# Reading a nanobody interface against a bacterial PAS domain-containing protein

The target, a bacterial PAS domain-containing protein: MPKQSMEQHHEEVVKGIAEQLKPVLEKSPQAIYVYLDDVHKICNKIFADMLGYGSVKEWVEMEAPLSDVIEEDQGNVIAAYENASEKMIASEIGVRVKNVKSGKIIKTRMILAPIAYSGHIFVMHFISRV

The starting nanobody (VHH): QLQLQESGPGLVKPSETLSLTCTVSGGSVNAFGAILSWIRQPPGKGLEWIGHIISSVYTNYNPSLKNRVTISVDTSKNQFSLKLSSVTAADTAVYYCARRTLAFKEFESRGQGTLVTVSS

A model of the two together, with the target as the first chain:
């Protein structure tokens, strides 16, 4: 396909999955986030609040979201994400995150669940405190 | 628009360390799932994968090179680097840096390449 057609498809898929998940994010009592590509991501308010962001927008706009995970746990998050996105392997991992407002370390359980949309794989992250 | 540019010395003496830097613009080197790679093409030969780093944390290297290779990230300059130690003439090649992501894998972005010659 031509480069412009590929870029339009990319934009349509990113917008489409974001719209598809919007009702789930708005109504879910669970903290959820999803990476759409390397610059676009979505989450619900419960997740943003858990991490101490002032709004969903504030989290969505930050450039280095892995920095919220303590350094020792980052490799496990990456490995679980790679398995989900490349192999469709769902998993559950323990992850320690830092609340950006309080500085407190929060012990969490994170479920990574791969989903398909328009020929692409996205990974739902469900996060709960332990 | 995402762009990558290799920089570094074009001439390296045998037994020394080859050191290259890739400057990334239009995207972050530490974006989640970013895969930052080094690849080379010796004269008249095919492409050889050297290694990569995922999300600035998780490295994998070509087993034939792994004892001599280090890939690192400088997030403050939005750059990533290759160091290849104890070079010989066999390490003469065009070196490319590349970036793709785990989250949306349509195309790899690649620099134009830089020739590094290992010679006395």
């Amino acid at each position: 396909m031509p480069k412009q057609s590929m870029e339009q498809h990319h934009e349509e898929v990113v917008k489409g999955i974001a719209e598809q998940l919007k009702p789930v994010l708005e109504k879910s009592p669970q903290a959820i986030y999803v990476y759409l590509d390397d610059v676009h991501k979505i989450c619900n308010k419960i997740f943003a609040d858990m991490l101490g962001y002032g709004s969903v927008k504030e989290w969505v706009e930050m450039e280095a979201p892995l920095s919220d995970v303590i350094e020792e746990d980052q490799g496990n998050v990456i490995a679980a994400y790679e398995n989900a996105s490349e192999k469709m392997i769902a998993s559950e991992i323990g992850v320690r995150v830092k609340n950006v407002k309080s500085g407190k370390i929060i012990k969490t359980r994170m479920i990574l669940a791969p989903i398909a949309y328009s020929g692409h794989i996205f990974v739902m992250h469900f996060i709960s405190r332990v | 628009q995402l762009q990558l540019q290799e920089s570094g010395p074009g001439l390296v003496k045998p037994s020394e360390t080859l050191s290259l830097t890739c400057t990334v613009s239009g995207g972050s080197v530490n974006a989640f799932g970013a895969i930052l790679s080094w690849i080379r093409q010796p004269p008249g030969k095919g492409l050889e994968w050297i290694g990569h780093i995922i999300s600035s944390v998780y490295t994998n290297y070509n087993p034939s090179l792994k004892n001599r290779v280090t890939i690192s990230v400088d997030t403050s300059k939005n750059q990533f680097s290759l160091k290849l130690s104890s070079v010989t003439a066999a390490d003469t090649a065009v070196y490319y840096c590349a970036r793709r992501t785990l989250a949306f894998k349509e195309f790899e972005s690649r620099g134009q390449g830089t020739l590094v010659t290992v010679s006395s």

Residues are numbered sequentially along each chain, not by an antibody scheme, and every mutation is in the binder. All structures and outcomes here come from computation, not from experiment.

The site spans helices, strands and loops. At the start, binder Phe32 in CDR1 rests against target Tyr35, Leu66 and Tyr81, while CDR2 gathers around target Ile78. CDR3 reaches the target's acidic Asp37 and Asp38 loop, the helix bearing Glu82 and Glu86, and a patch where helical His10 and Val13 meet His120 and Phe122 on a strand. This design is the current lead until a variant outranks it.

## Ala31Gly

Should you expect Ala31Gly to boost binding? No, expect essentially no change, so the lead stays.

Binder Ala31 in CDR1 only grazes target Asp38 and Glu63, and glycine still brushes Asp38. Elsewhere, binder Glu106 gains a hydrogen bond to target His120 without evident benefit. The alanine methyl group probably contributes little.

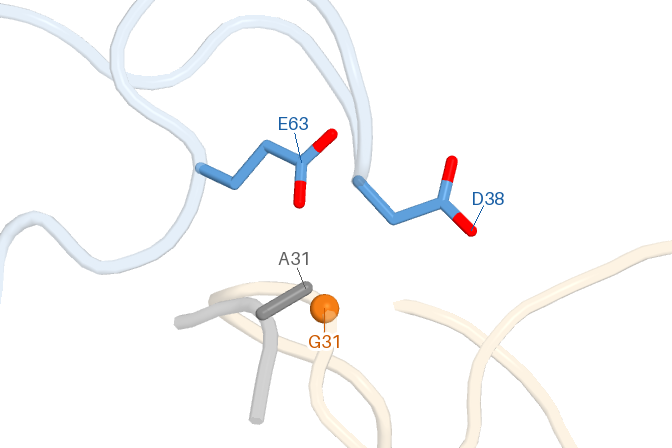
Ala31Gly beside target Asp38 and Glu63, with the old side chain in gray, the new residue in orange and target residues in blue. The close-ups each come from a single predicted structure, whose polar contacts are dashed; a bond that most other predictions lack is treated as absent in the text.

## Phe32Lys/Phe104Asn

Good or bad for binding: Phe32Lys/Phe104Asn? Bad, by prediction, and the pair is dropped.

Binder Phe32 lies against target Tyr35, Leu66 and Tyr81, while Phe104 in CDR3 covers target His10, Val13, Val14, Asp37, His120 and Phe122. The variant cannot be placed reliably. Polar side chains are plausibly poor substitutes for rings on these largely nonpolar surfaces, though the blame cannot be divided.

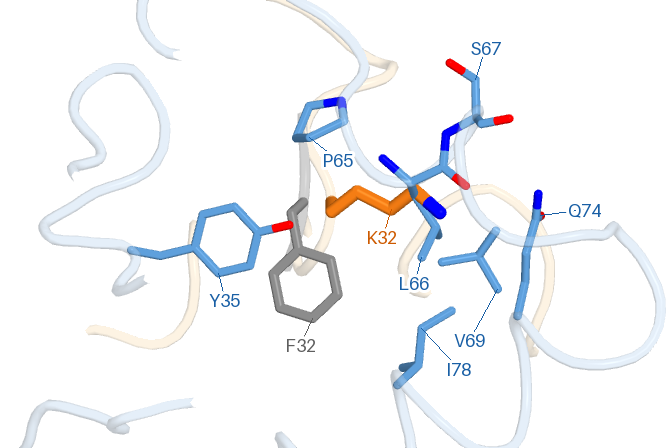
Phe32Lys laid onto the lead's pose, near target Tyr35, Pro65, Leu66 and Ile78.

## Thr101Asn

Would the Thr101Asn variant bind less well than the current lead? No, it is predicted to bind better, and it becomes the lead.

This CDR3 position sits against target Asp38 both before and after, so the contacts do not explain the gain. In general, an amide that can donate hydrogen bonds is a reasonable neighbor for a carboxylate.

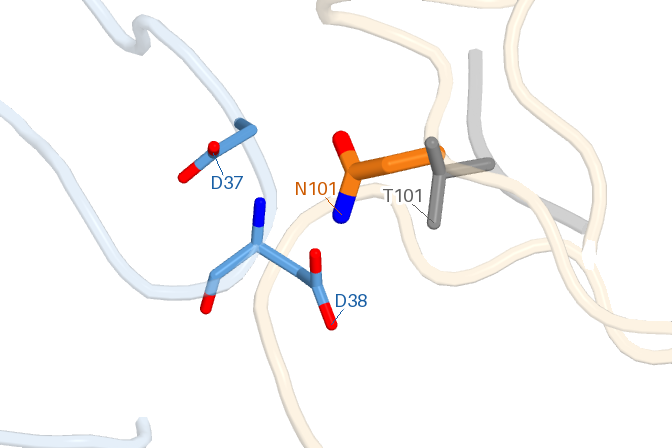
Thr101Asn next to target Asp37 and Asp38.

## Phe32Asn

Is binding lost with Phe32Asn? Yes, predicted binding declines, and phenylalanine stays.

In the lead, this CDR1 ring nestles among target Tyr35, Leu66, Val77 and Tyr81. With asparagine, no dependable arrangement emerges. This single mutation shows that position 32 matters in its own right, probably because a short polar amide cannot fill the hydrophobic pocket.

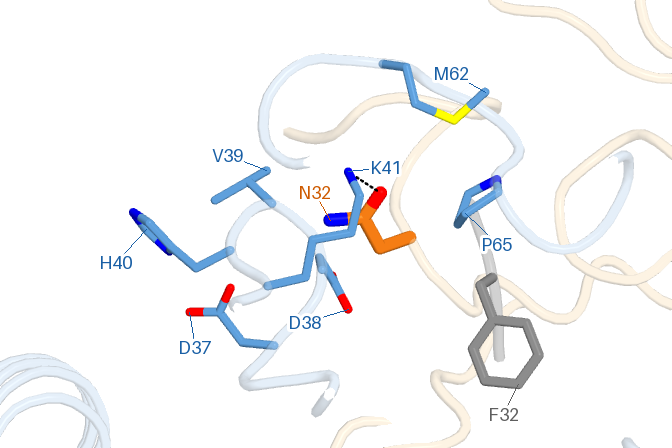
Phe32Asn with target Asp37, Asp38, Lys41 and Pro65.

## Ser55Ala/Tyr58Lys

Should you expect Ser55Ala/Tyr58Lys to strengthen binding? No, expect about the same, and neither mutation is kept.

Both CDR2 residues touch target Ile78 in the lead. Alanine keeps that contact, while lysine trades it for a salt bridge to target Glu82. The new charge pair may simply offset the lost packing, since salt bridges must compete with water.

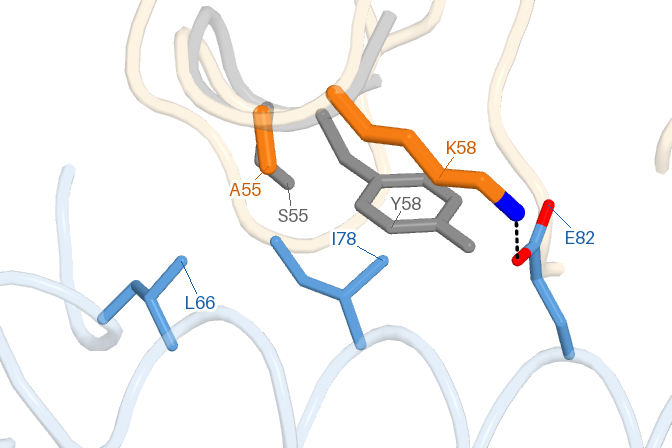
Ser55Ala/Tyr58Lys near target Leu66, Ile78 and Glu82.

## Ala103Lys

Is Ala103Lys good or bad for binding? Very bad, the prediction says, so the lead is unchanged.

Binder Ala103 in CDR3 tucks against target Tyr35, and the lysine variant finds no convincing fit. A likely reading is that space suited to a methyl group cannot take a long, charged side chain.

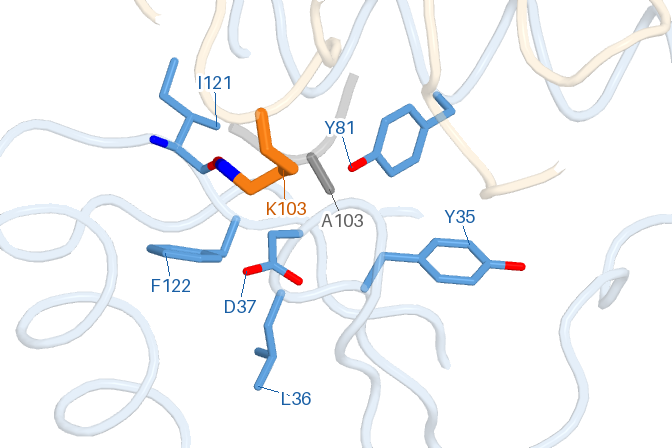
Ala103Lys among target Tyr35, Leu36, Asp37 and Phe122.

## Phe32Tyr

Would the Phe32Tyr variant bind less well than the current lead? No, it is predicted to bind far better, and it takes over, carrying Thr101Asn with it.

Tyrosine keeps the ring's contacts with target Tyr35, Leu66 and Tyr81, leaves Val77, and picks up Tyr33 and Ile78. It also forms hydrogen bonds to target Tyr33 and His125. Meanwhile, binder Val57 gains target Leu66 and Gln74, and binder Phe104 loses target Val14. The pocket apparently combines nonpolar walls with polar partners that the added hydroxyl can reach.

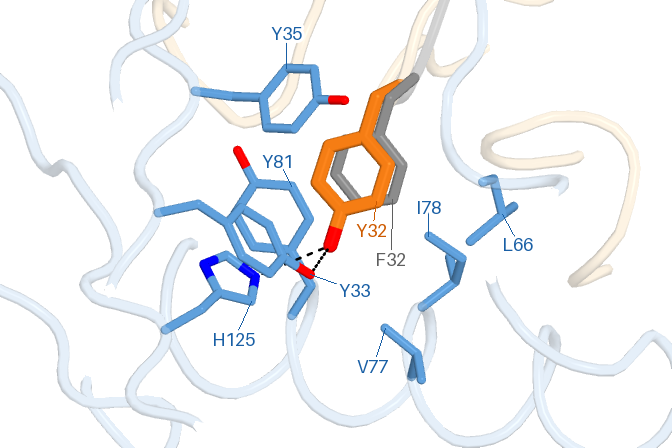
Phe32Tyr among target Tyr33, Tyr35, Leu66, Tyr81 and His125.

## Tyr32Phe/Tyr58Arg

Is binding lost with Tyr32Phe/Tyr58Arg? Yes, computed binding falls sharply, and both tyrosines stay.

Binder Phe32 occupies the pocket but cannot hydrogen-bond to target Tyr33 and His125. In CDR2, Arg58 keeps target Ile78, leaves Ala79 and forms a salt bridge with Glu82, while binder Ile54 and Val57 lose packing. Given the previous variant, the missing hydroxyl is the likeliest cause.

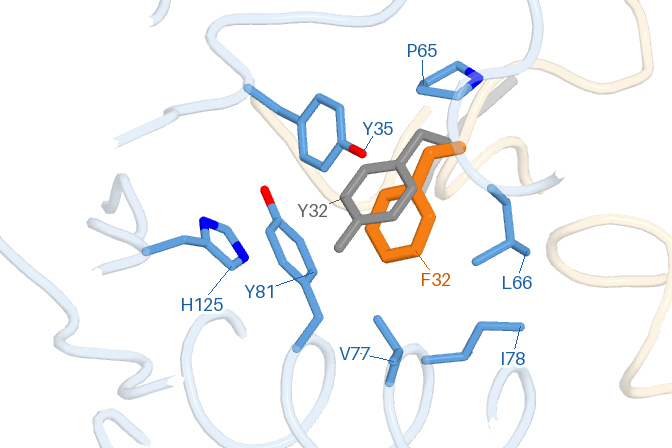
Tyr32Phe with target Tyr35, Leu66, Tyr81 and His125.

## Leu102Glu

Should you expect a boost from Leu102Glu? No, expect a steep decline, which leaves the lead in place.

Binder Leu102 in CDR3 lies along target Tyr81, Glu82, Ser85 and Glu86, with a backbone hydrogen bond to Ser85. The variant has no trustworthy placement. Glutamate probably both sacrifices nonpolar packing and brings a negative charge against an already acidic helix.

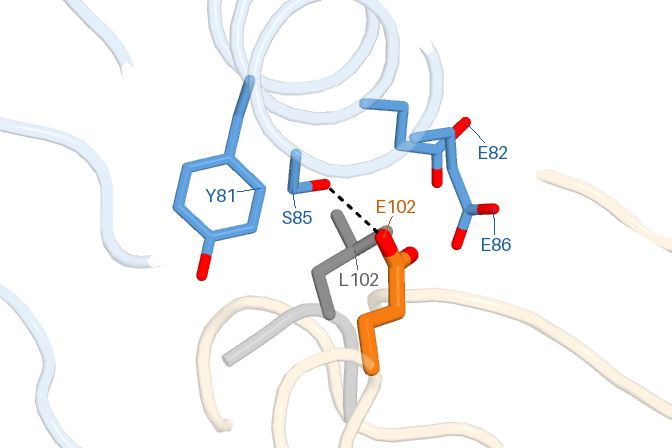
Leu102Glu beside target Tyr81, Glu82, Ser85 and Glu86.

## Tyr32Ile/Ala103Ser

Good or bad for binding: Tyr32Ile/Ala103Ser? Bad, by a wide predicted margin, so neither is carried forward.

Binder Ile32 touches only target Tyr35 and Pro65, giving up tyrosine's hydrogen bonds and most of its pocket. Binder residue 103 leaves target Leu36 for Phe122, with hydrogen bonds from its backbone to target His120 and from its hydroxyl to the Ile121 backbone. These additions do not rescue the pair. The loss at position 32 probably dominates, although serine is not tested alone.

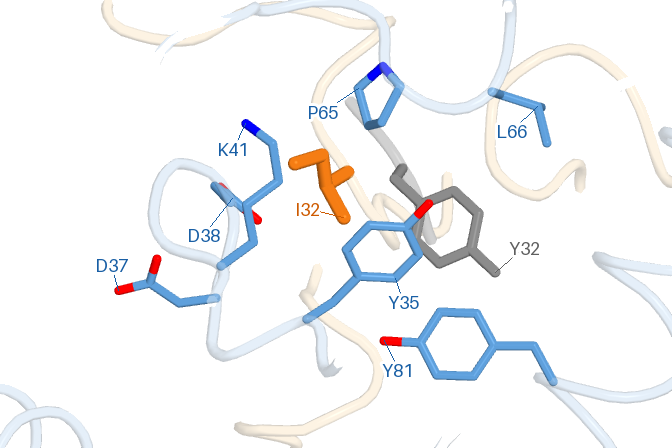
Tyr32Ile near target Tyr35, Pro65, Leu66 and Tyr81.

## Ala103Val

Would the Ala103Val variant bind less well than the current lead? Yes, far less well in the model, and alanine stays.

Binder Ala103 rests on target Leu36 in this lead, and valine leaves the complex without a reliable pose. Since nonpolar valine fares badly just as charged lysine does, size looks like the shared problem.

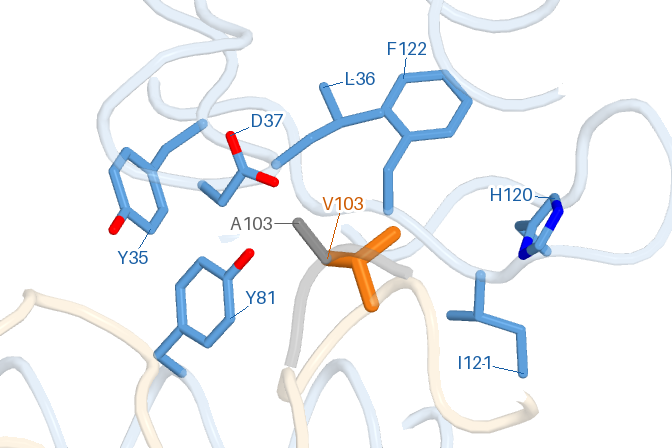
Ala103Val among target Tyr35, Leu36, His120 and Phe122.

## Ala31Ser/Asn101Ser

Is binding lost with Ala31Ser/Asn101Ser? Yes, a large loss is predicted, and the pair is set aside.

Binder Ala31 only skims target Asp38, whereas Asn101 in CDR3 now hydrogen-bonds to it. The variant's position on the target is uncertain. Serine at 101 may be too short to keep that bond, but harm from position 31 cannot be excluded.

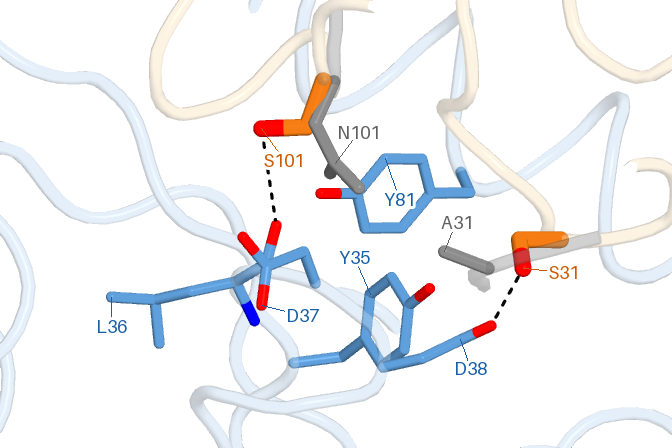
Ala31Ser/Asn101Ser near target Tyr35, Asp37 and Asp38.

## Asn30Glu

Should you expect Asn30Glu to improve binding? No, expect no real change, so asparagine remains.

Either side chain at this CDR1 position makes only glancing contact with target Ala64. Binder Tyr32 adds packing against target His125, and binder Ala103 against target Tyr35 and Asp37, to no clear effect. The new charge is probably tolerated because it sits at the rim.

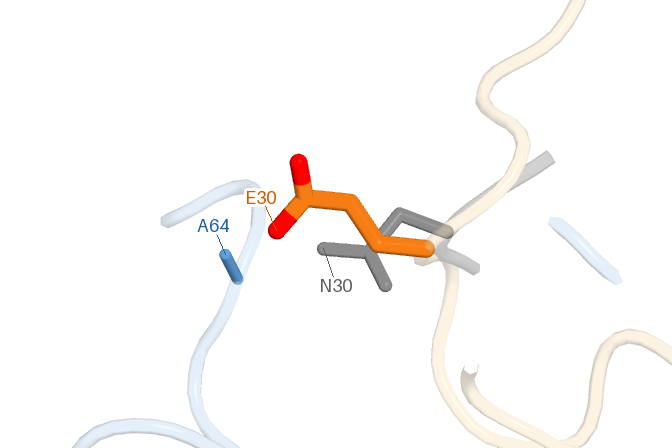
Asn30Glu beside target Ala64.

## Arg99Asn/Phe104Arg

Is Arg99Asn/Phe104Arg good or bad for binding? Bad, with a large computed drop, and the lead holds.

In CDR3, Arg99 forms a salt bridge with target Asp38, and binder Phe104 covers target His10, Val13, His120 and Phe122. No credible complex emerges for the variant. One mutation removes a complementary charge and the other puts a charge on a largely nonpolar patch, so either or both could be responsible.

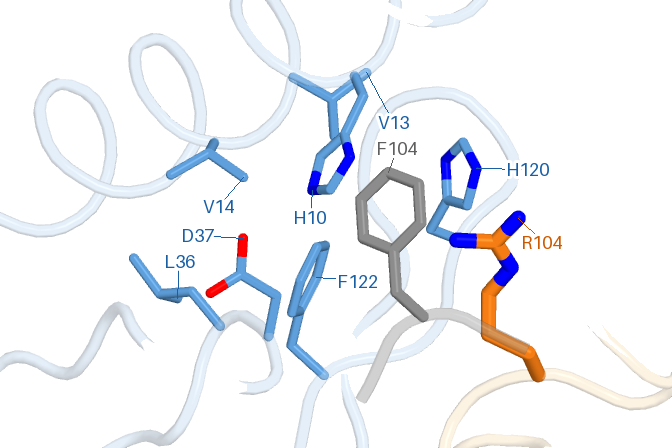
Phe104Arg laid onto the lead's pose, near target His10, Val13, His120 and Phe122.

## Leu102Ile/Phe107Arg

Would the Leu102Ile/Phe107Arg variant bind less well than the current lead? No, it is expected to bind better, and both CDR3 mutations are carried forward.

Binder Ile102 keeps target Tyr81, Glu82 and Ser85, but loses Glu86 and the backbone hydrogen bond to Ser85. Binder Arg107 retains phenylalanine's contacts with target Met6 and His10, adding a salt bridge to Glu7 and a hydrogen bond to His10. Elsewhere in the binder, Tyr32 and Asn101 gain packing, while Ala103 leaves target Leu36 and Lys105 loses its bond to the target Ser85 backbone. This pair alone cannot show which mutation helps.

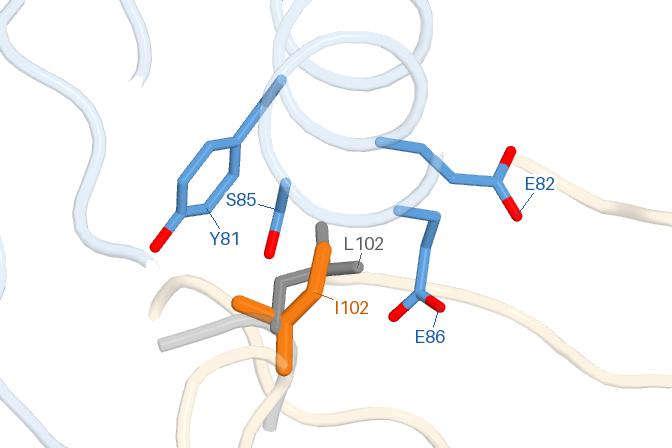
Leu102Ile beside target Tyr81, Glu82, Ser85 and Glu86.

## Tyr32His/Arg99Lys

Is binding lost with Tyr32His/Arg99Lys? Yes, modelled binding drops steeply, and neither mutation is kept.

Both swaps look conservative, yet the variant cannot be positioned with confidence. Histidine is smaller than binder Tyr32 and may fall short of target Tyr33 and His125. Lysine keeps the charge of binder Arg99 but may pair differently with target Asp38. Their separate effects are unknown.

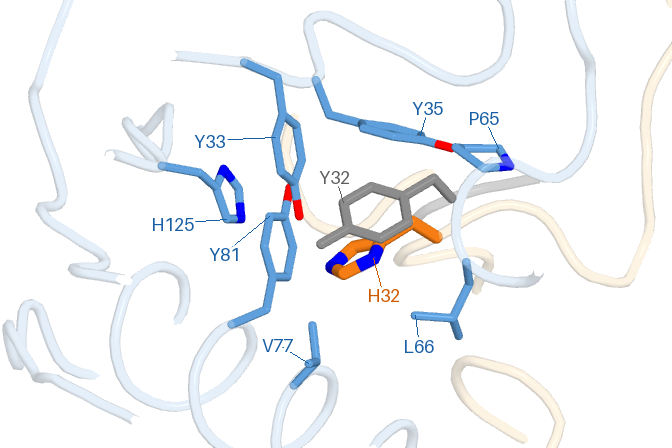
Tyr32His among target Tyr33, Tyr35, Tyr81 and His125.

## Arg107Phe

Should you expect Arg107Phe to boost binding? No, expect much the same, so arginine stays.

Phenylalanine at this CDR3 position touches only target Met6, giving up the salt bridge to Glu7 and the contacts with His10. Those interactions apparently add little net benefit. Because this reversal leaves Leu102Ile in place, it points to isoleucine as the likelier source of that pair's gain.

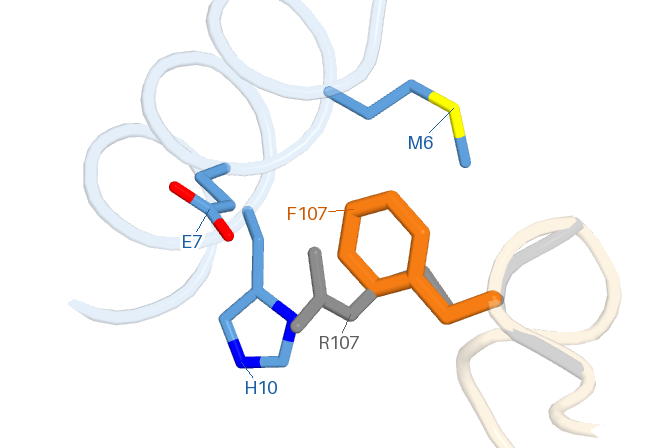
Arg107Phe near target Met6, Glu7 and His10.

## What this target wants

The best design overall carries Phe32Tyr/Thr101Asn/Leu102Ile/Phe107Arg: QLQLQESGPGLVKPSETLSLTCTVSGGSVNAYGAILSWIRQPPGKGLEWIGHIISSVYTNYNPSLKNRVTISVDTSKNQFSLKLSSVTAADTAVYYCARRNIAFKERESRGQGTLVTVSS

It is predicted to bind far better than the start, and its interface is modelled with confidence.

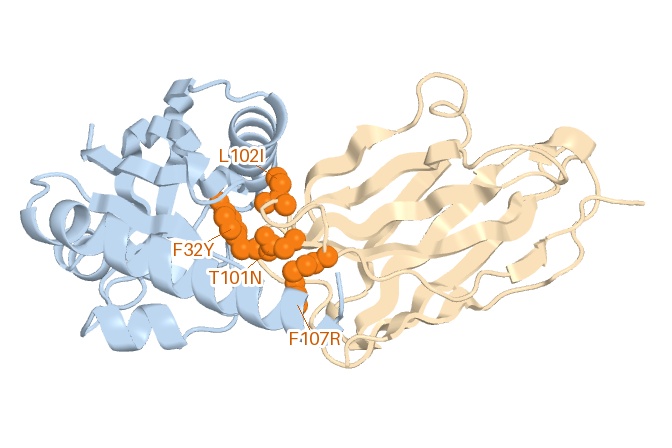
The final complex, with the target in pale blue, the binder in pale orange and side chains that differ from the start as orange spheres.

Above all, the predictions favor tyrosine at binder position 32, with a ring to fill the pocket and a hydroxyl to reach target Tyr33 and His125. In CDR3 they favor asparagine at 101 beside target Asp38, a nonpolar residue at 102, probably best as isoleucine, and a small alanine at 103. Binder Arg99 and Phe104 also look worth keeping, for a salt bridge and aromatic packing respectively, though each is changed only alongside another residue.

Binder positions 30, 55, 58 and 107 appear more forgiving, as does glycine at 31, and extra salt bridges from 58 or 107 bring no clear reward. The predictions argue against giving up the tyrosine at 32, adding bulk at 103, or placing a negative charge at 102 against the target's acidic helix.